Engineer: The target is large ribosomal subunit protein bL12 from Blochmanniella pennsylvanica: MSLTKEQILDAISNMSVMDIVRLTSMMEEKFGVSTASLTTVEPDTSEAIVEEQTEFNVFLTAIGNNKIPVIKTVRSITGLGLKEAKELVESAPVILKESINKDDAETLKKTLETVGASVEIK

The starting antibody Fv, numbered sequentially along its heavy (H:) and light (L:) chains, is: VH: QVQLVQSGAEVKKPGASVKVSCKASGYYFKFSDINWVRQAPRQGLEWMGMIDPSRDTTRYAQKFKDRVTMTRDTSTSTVYMELSSLRSEDTAVYYCARLFGSTILPRVDYWGQGTLVTVSS VL: DIVMTQTPLSLSVTPGQPASISCRSSESLEANNGRSLLYWYLHKPGQPPQLLIYLASRRFSGVPDRFSGSGSGTDFTLKISRVEAEDVGVYYCMQTRFFPYTFGGGTKVEIK

Here is the predicted structure of the unmutated complex.
Amino acid sequence: MSLTKEQILDAISNMSVMDIVRLTSMMEEKFGVSTASLTTVEPDTSEAIVEEQTEFNVFLTAIGNNKIPVIKTVRSITGLGLKEAKELVESAPVILKESINKDDAETLKKTLETVGASVEIK
Amino acid sequence: QVQLVQSGAEVKKPGASVKVSCKASGYYFKFSDINWVRQAPRQGLEWMGMIDPSRDTTRYAQKFKDRVTMTRDTSTSTVYMELSSLRSEDTAVYYCARLFGSTILPRVDYWGQGTLVTVSS
Amino acid sequence: DIVMTQTPLSLSVTPGQPASISCRSSESLEANNGRSLLYWYLHKPGQPPQLLIYLASRRFSGVPDRFSGSGSGTDFTLKISRVEAEDVGVYYCMQTRFFPYTFGGGTKVEIK
Repeated sequence: MSLTKEQILDAISNMSVMDIVRLTSMMEEKFGVSTASLTTVEPDTSEAIVEEQTEFNVFLTAIGNNKIPVIKTVRSITGLGLKEAKELVESAPVILKESINKDDAETLKKTLETVGASVEIK
Repeated sequence: QVQLVQSGAEVKKPGASVKVSCKASGYYFKFSDINWVRQAPRQGLEWMGMIDPSRDTTRYAQKFKDRVTMTRDTSTSTVYMELSSLRSEDTAVYYCARLFGSTILPRVDYWGQGTLVTVSS
Repeated sequence: DIVMTQTPLSLSVTPGQPASISCRSSESLEANNGRSLLYWYLHKPGQPPQLLIYLASRRFSGVPDRFSGSGSGTDFTLKISRVEAEDVGVYYCMQTRFFPYTFGGGTKVEIK
């Protein structure tokens, strides 16, 4: 059974806002078109447009030796209060940010590694 | 502390455009999306769209798609919302608001103070 | 668009008494990860909206514990265990599961 346009829309409608925004950006870059044309799905002929990953996820994989500097840095990046930032950091390995560009992902990674955290970009 | 500071009130004539700014501080600007929400007199809240300042991508409510443009300036940590072809029914208070988008704690948590735009002849 | 229906439209509450506000959505707000993308705001005149409850039941930082949220799927409730004078305003539910984001029509809470 092949997927219809309505079935694809139903699947997308179940995604979170962040997931939809990420999907939209991936499609824009892959097809070289605006998000306004998502409902007029074209056959995929864009095999040569994008082989490079353009959206990245930043994972805090380990806290390192000094938890307090990591929490302070996460507070500065996210704007979270102390309790929430501590809870997030102590949940490592944990995703910190989804669907950002490579340069921004590298900036977050550098910032956190400076204070001793382990960070992966995928 | 997260803070969103908006530009001041504006009075416009029908057919003109307005551009409202929203300067963010207290977090890494590119970490979070910014939404725009308005409230017309004696009415509820209405979502207009959002911008991802990292990728410079936008999504607009269909109602506004042909008239709204959202942009950002990463060097000043500022987003802009421009609404064109103004009508009297566009008279409203316009808010910017931050979407904290962690998969653990997604929420629209901090709002700007609001910008009154009055459209009258 | 997802329709968010709040009841009642207004409440007049004696100080210290409880209040309960219902929000119903035209579609389930449960995301794939099991979380309900439903939020409650208080909007006082002359101020921006304030986040009270996120993800249906989680209290935002600084929000008094007399506020609580519950519900899942399409049916959600905000409760105020003891209404105080500072709680006066218009309460809105909001969903972020589907574009466009939509708000309920509001519930005005007054002290009698």

Analyst: All structures and outcomes here come from computation, and none from experiment.

Engineer: What does L:Asn32Ser do in CDR-L1?

Analyst: The asparagine has no steady target contact, and the ranking is essentially unchanged. Serine only grazes target Met27 in a shifted pose, so the starting design remains our baseline.

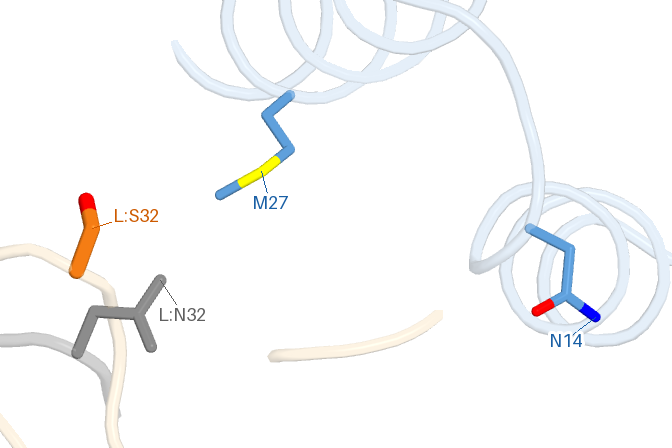
L:Asn32Ser with target Asn14 and Met27, showing the old side chain in gray, the new in orange and target residues in blue. Dashes in these pictures mark polar contacts in a single prediction; a bond that most other predictions lack is treated as absent in the text.

Engineer: And H:Ser32Met, in CDR-H1?

Analyst: The serine brushes target Lys97. Predicted affinity stays about level, so we keep serine. Methionine packs against target Thr78, but H:Ile104 loses target Val94, which may cancel the gain.

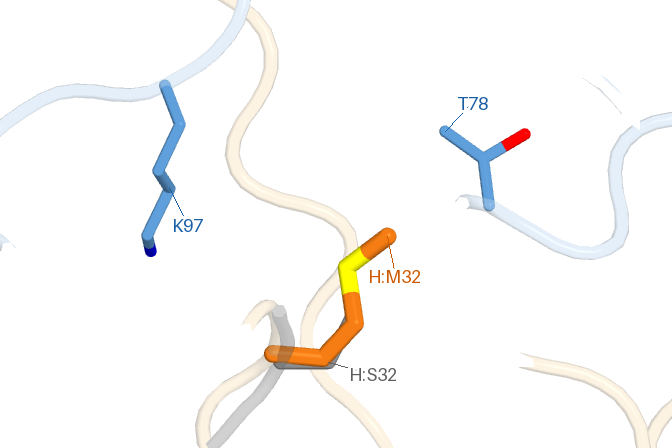
H:Ser32Met with target Thr78 and Lys97.

Engineer: What about H:Phe31Leu, next door?

Analyst: The ring nestles among target Ile77, Thr78, Leu96, Lys97 and Leu108, while its backbone hydrogen-bonds to Lys97. The mutant ranks lower. Leucine keeps that bond but packs against only Thr78 and Lys97, suggesting it is too small to span this largely hydrophobic patch.

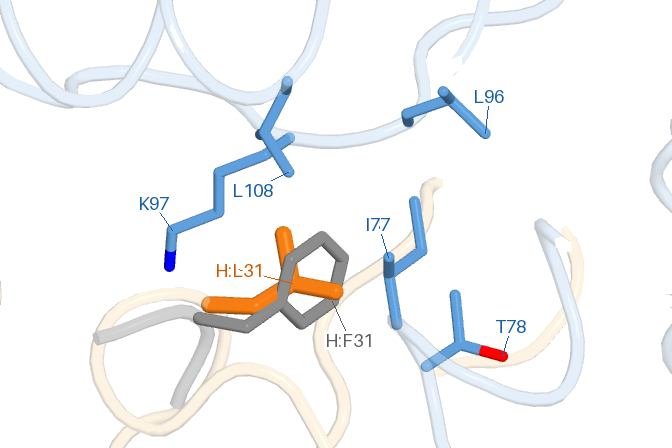
H:Phe31Leu with target Ile77, Thr78, Leu96, Lys97 and Leu108.

Engineer: How does H:Asp33Tyr fare in the same loop?

Analyst: The aspartate makes no stable contact with the target. The mutation is strongly disfavored by the calculation, and no reliable pose emerges. A bulky ring might disturb the loop, but there are no contacts to confirm that.

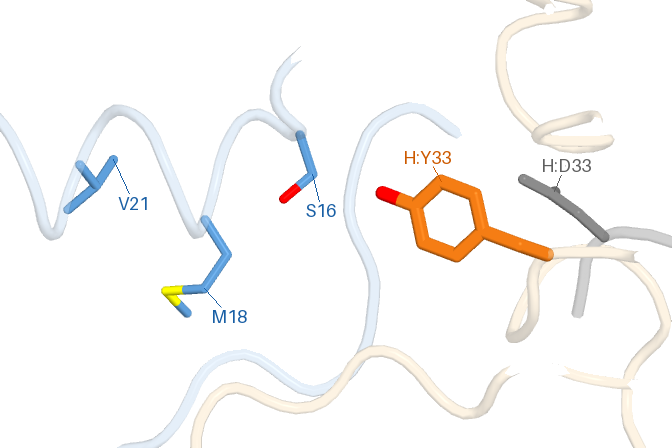
H:Asp33Tyr with target Ser16, Met18 and Val21.

Engineer: What happens with H:Phe31Trp?

Analyst: This replaces the phenylalanine lying between the target's helices and strand, and the modelled interface deteriorates. Tryptophan reaches the same residues, but the pose shifts: H:Ser54 loses its hydrogen bond to target Asp104, and H:Thr103 leaves target Ile95. The larger ring probably fits at the expense of other contacts.

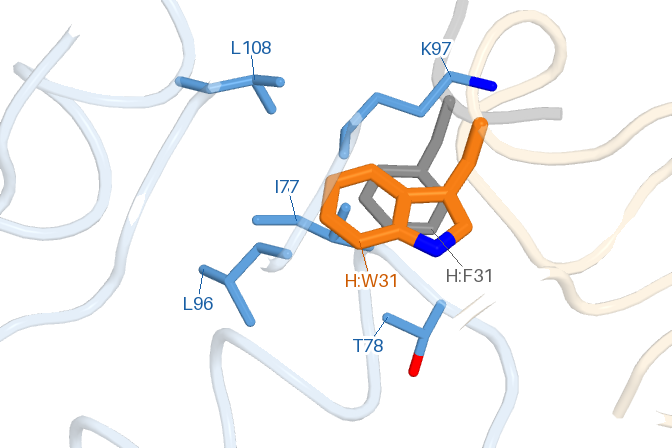
H:Phe31Trp with target Ile77, Thr78, Leu96, Lys97 and Leu108.

Engineer: The next step is H:Met50Phe, in CDR-H2.

Analyst: Methionine has no consistent target partner here. Predicted affinity is lower with phenylalanine, which finds none either. The pose moves and H:Arg55 stops packing against target Ser99, so the effect may be indirect.

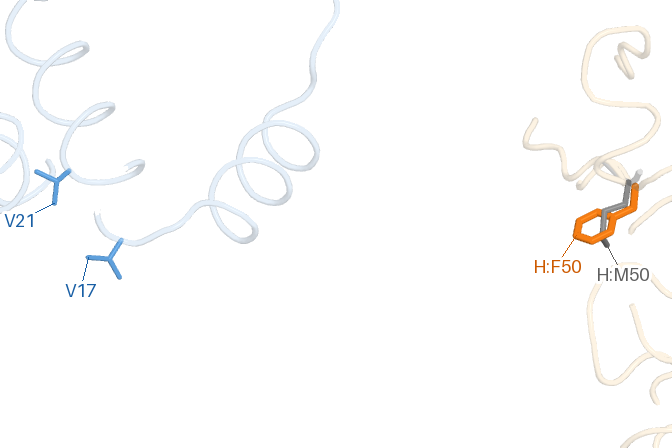
H:Met50Phe with target Val17 and Val21.

Engineer: What about L:Tyr101Met, in CDR-L3?

Analyst: The tyrosine lacks a steady target contact, and the mutant ranks about the same, leaving the baseline unchanged. Methionine meets target Val17, and other contacts form with target Met18 and Ile20. Touching this N-terminal region apparently adds little.

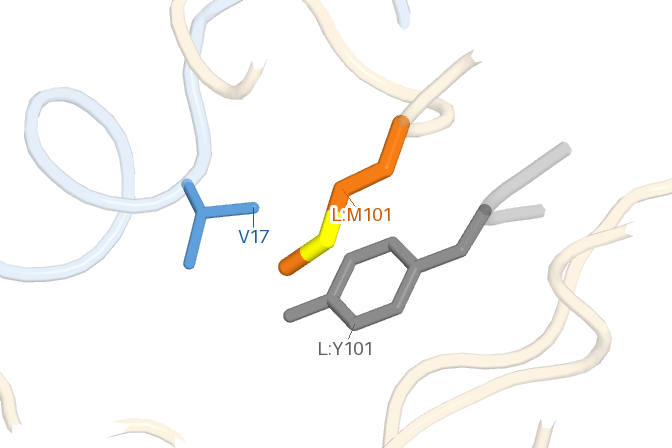
L:Tyr101Met with target Val17.

Engineer: And H:Phe31Thr?

Analyst: It removes the ring that reaches target Ile77, Leu96 and Leu108. The design ranks far lower and cannot be placed on the target with confidence. A short, polar side chain presumably cannot replace that packing.

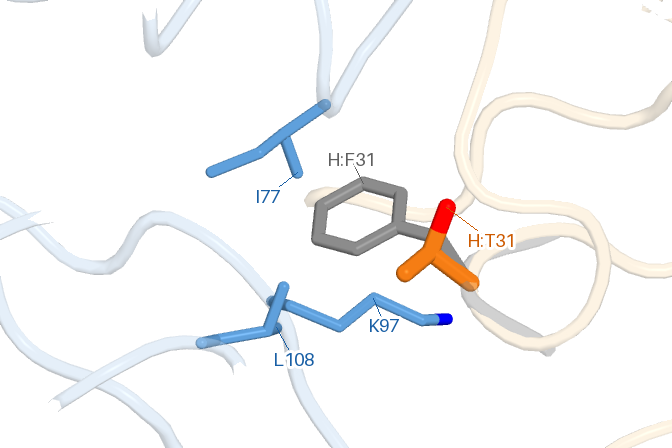
H:Phe31Thr with target Ile77, Lys97 and Leu108, the old binder superimposed on the new pose.

Engineer: What does H:Lys30Arg do in CDR-H1?

Analyst: The lysine rests against target Asp104 and forms a salt bridge with it. The modelled interface improves, making this the new baseline. Arginine preserves both interactions, and in the shifted pose H:Tyr28 gains packing against target Asp104 and Thr107. Its longer reach and broader charged group may let the loop settle better along that helix.

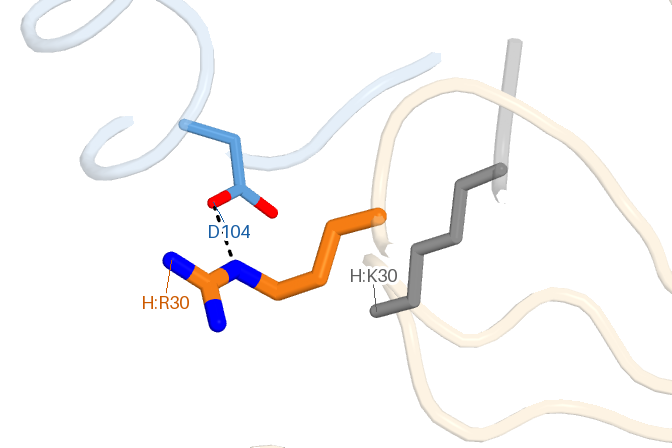
H:Lys30Arg with target Asp104.

Engineer: From there, what about H:Tyr28Phe?

Analyst: This CDR-H1 tyrosine lies against target Ile77, Asp104, Thr107 and Leu108, with a hydrogen bond to Asp104 and a backbone-to-backbone one to Ile77. The mutation is expected to enhance affinity and joins the baseline. Phenylalanine retains everything except the bond to Asp104. Perhaps that bond did not repay the cost of taking the hydroxyl out of water.

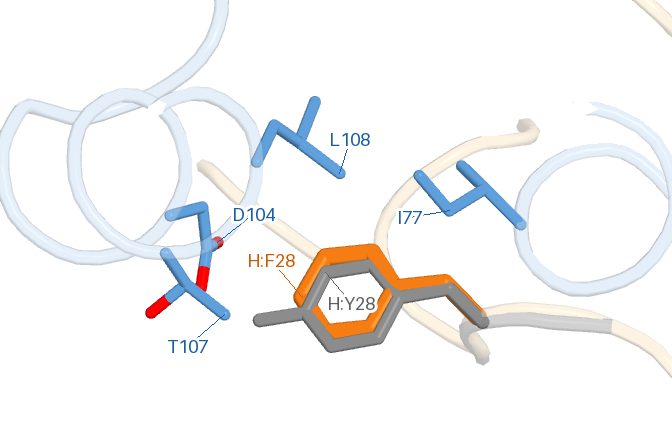
H:Tyr28Phe with target Ile77, Asp104, Thr107 and Leu108.

Engineer: How does the framework mutation L:Tyr54Asn fare?

Analyst: The tyrosine hydrogen-bonds to target Glu84. The calculation shows no real preference, so tyrosine stays. Asparagine makes no lasting target contact, which suggests the bond is dispensable.

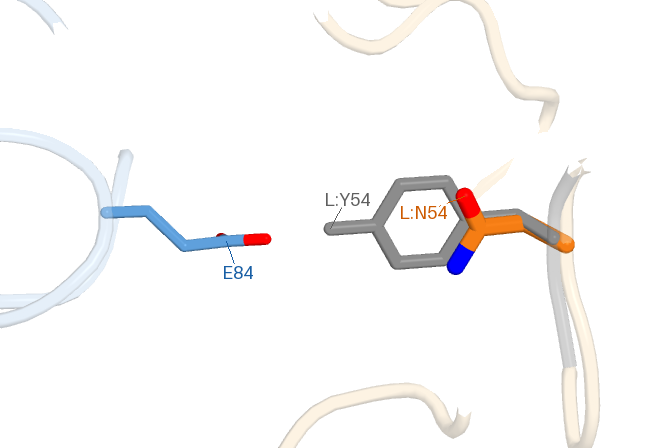
L:Tyr54Asn with target Glu84.

Engineer: What happens with H:Phe31Ala?

Analyst: In the baseline, the ring still contacts target Ile77, Thr78, Leu96, Lys97 and Leu108. Predicted affinity is far lower with alanine. Only the backbone bond to Lys97 survives at this position, so side-chain packing appears to be what counts.

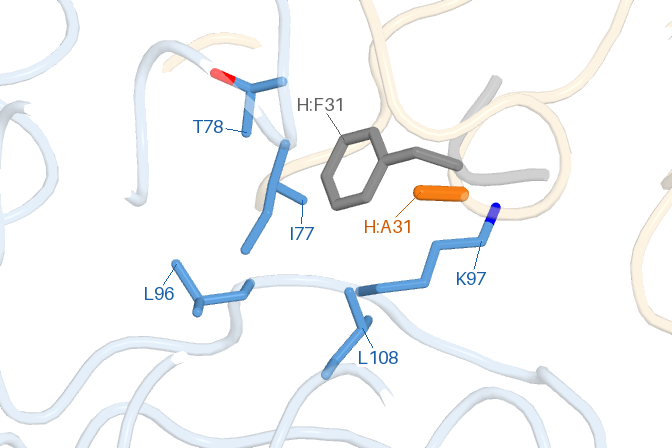
H:Phe31Ala with target Ile77, Thr78, Leu96, Lys97 and Leu108.

Engineer: And H:Ser102Thr, in CDR-H3?

Analyst: The serine only skims target Leu96. This step is favored by the calculation and is carried forward. Threonine hydrogen-bonds to target Glu98, although H:Phe31 loses target Leu108 as the pose shifts. The branched side chain may hold its hydroxyl toward the carboxylate.

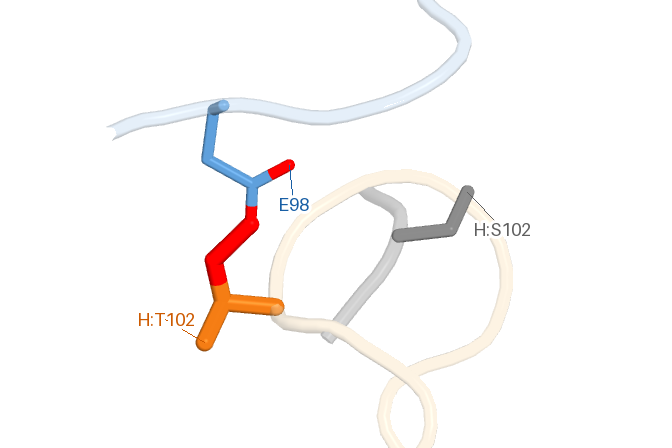
H:Ser102Thr with target Glu98, the old binder superimposed on the new pose.

Engineer: What does H:Ser54Val do in CDR-H2?

Analyst: The serine sits against target Ile100 and hydrogen-bonds to target Asn101 and Asp104. Valine is expected to reduce affinity sharply, and it yields no trustworthy pose. The likely cause is a branched, nonpolar group taking the place of a small hydrogen-bonding one.

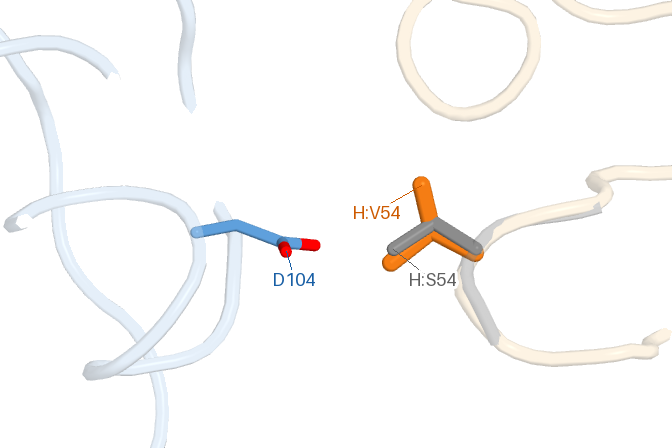
H:Ser54Val with target Asp104, the old binder superimposed on the new pose.

Engineer: Which design ranks best overall?

Analyst: H:Tyr28Phe/H:Lys30Arg/H:Ser102Thr ranks far higher than the start and has a confidently predicted interface: VH: QVQLVQSGAEVKKPGASVKVSCKASGYFFRFSDINWVRQAPRQGLEWMGMIDPSRDTTRYAQKFKDRVTMTRDTSTSTVYMELSSLRSEDTAVYYCARLFGTTILPRVDYWGQGTLVTVSS VL: DIVMTQTPLSLSVTPGQPASISCRSSESLEANNGRSLLYWYLHKPGQPPQLLIYLASRRFSGVPDRFSGSGSGTDFTLKISRVEAEDVGVYYCMQTRFFPYTFGGGTKVEIK

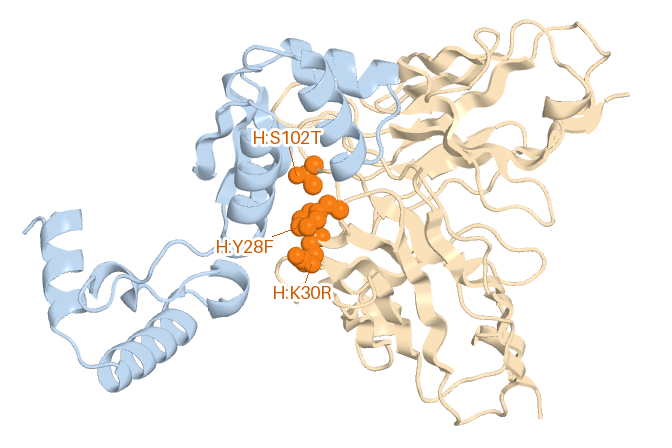
The final complex, with the target pale blue, the binder pale orange and the side chains of H:Tyr28Phe/H:Lys30Arg/H:Ser102Thr as orange spheres.

Engineer: So what does this target want from a binder?

Analyst: The predictions favor an interface carried by the heavy chain, with two phenyl rings on the patch around target Ile77. H:Phe31 outranks both smaller replacements and the larger tryptophan, and H:Phe28 is preferred to tyrosine.

Beside that patch, they favor charged and polar partners for the target's acids: H:Arg30 and the small hydroxyl of H:Ser54 at target Asp104, and H:Thr102 at target Glu98. The model also pairs H:Arg55 with target Glu55 and H:Arg107 with target Glu84, and sets H:Phe100, H:Ile104 and H:Leu105 against target leucines, though these positions are untested.

They argue most strongly against a small residue in place of H:Phe31, valine for H:Ser54 and tyrosine for H:Asp33, and also against phenylalanine for H:Met50. Those last two suggest caution with aromatic bulk even where a residue has no steady target contact.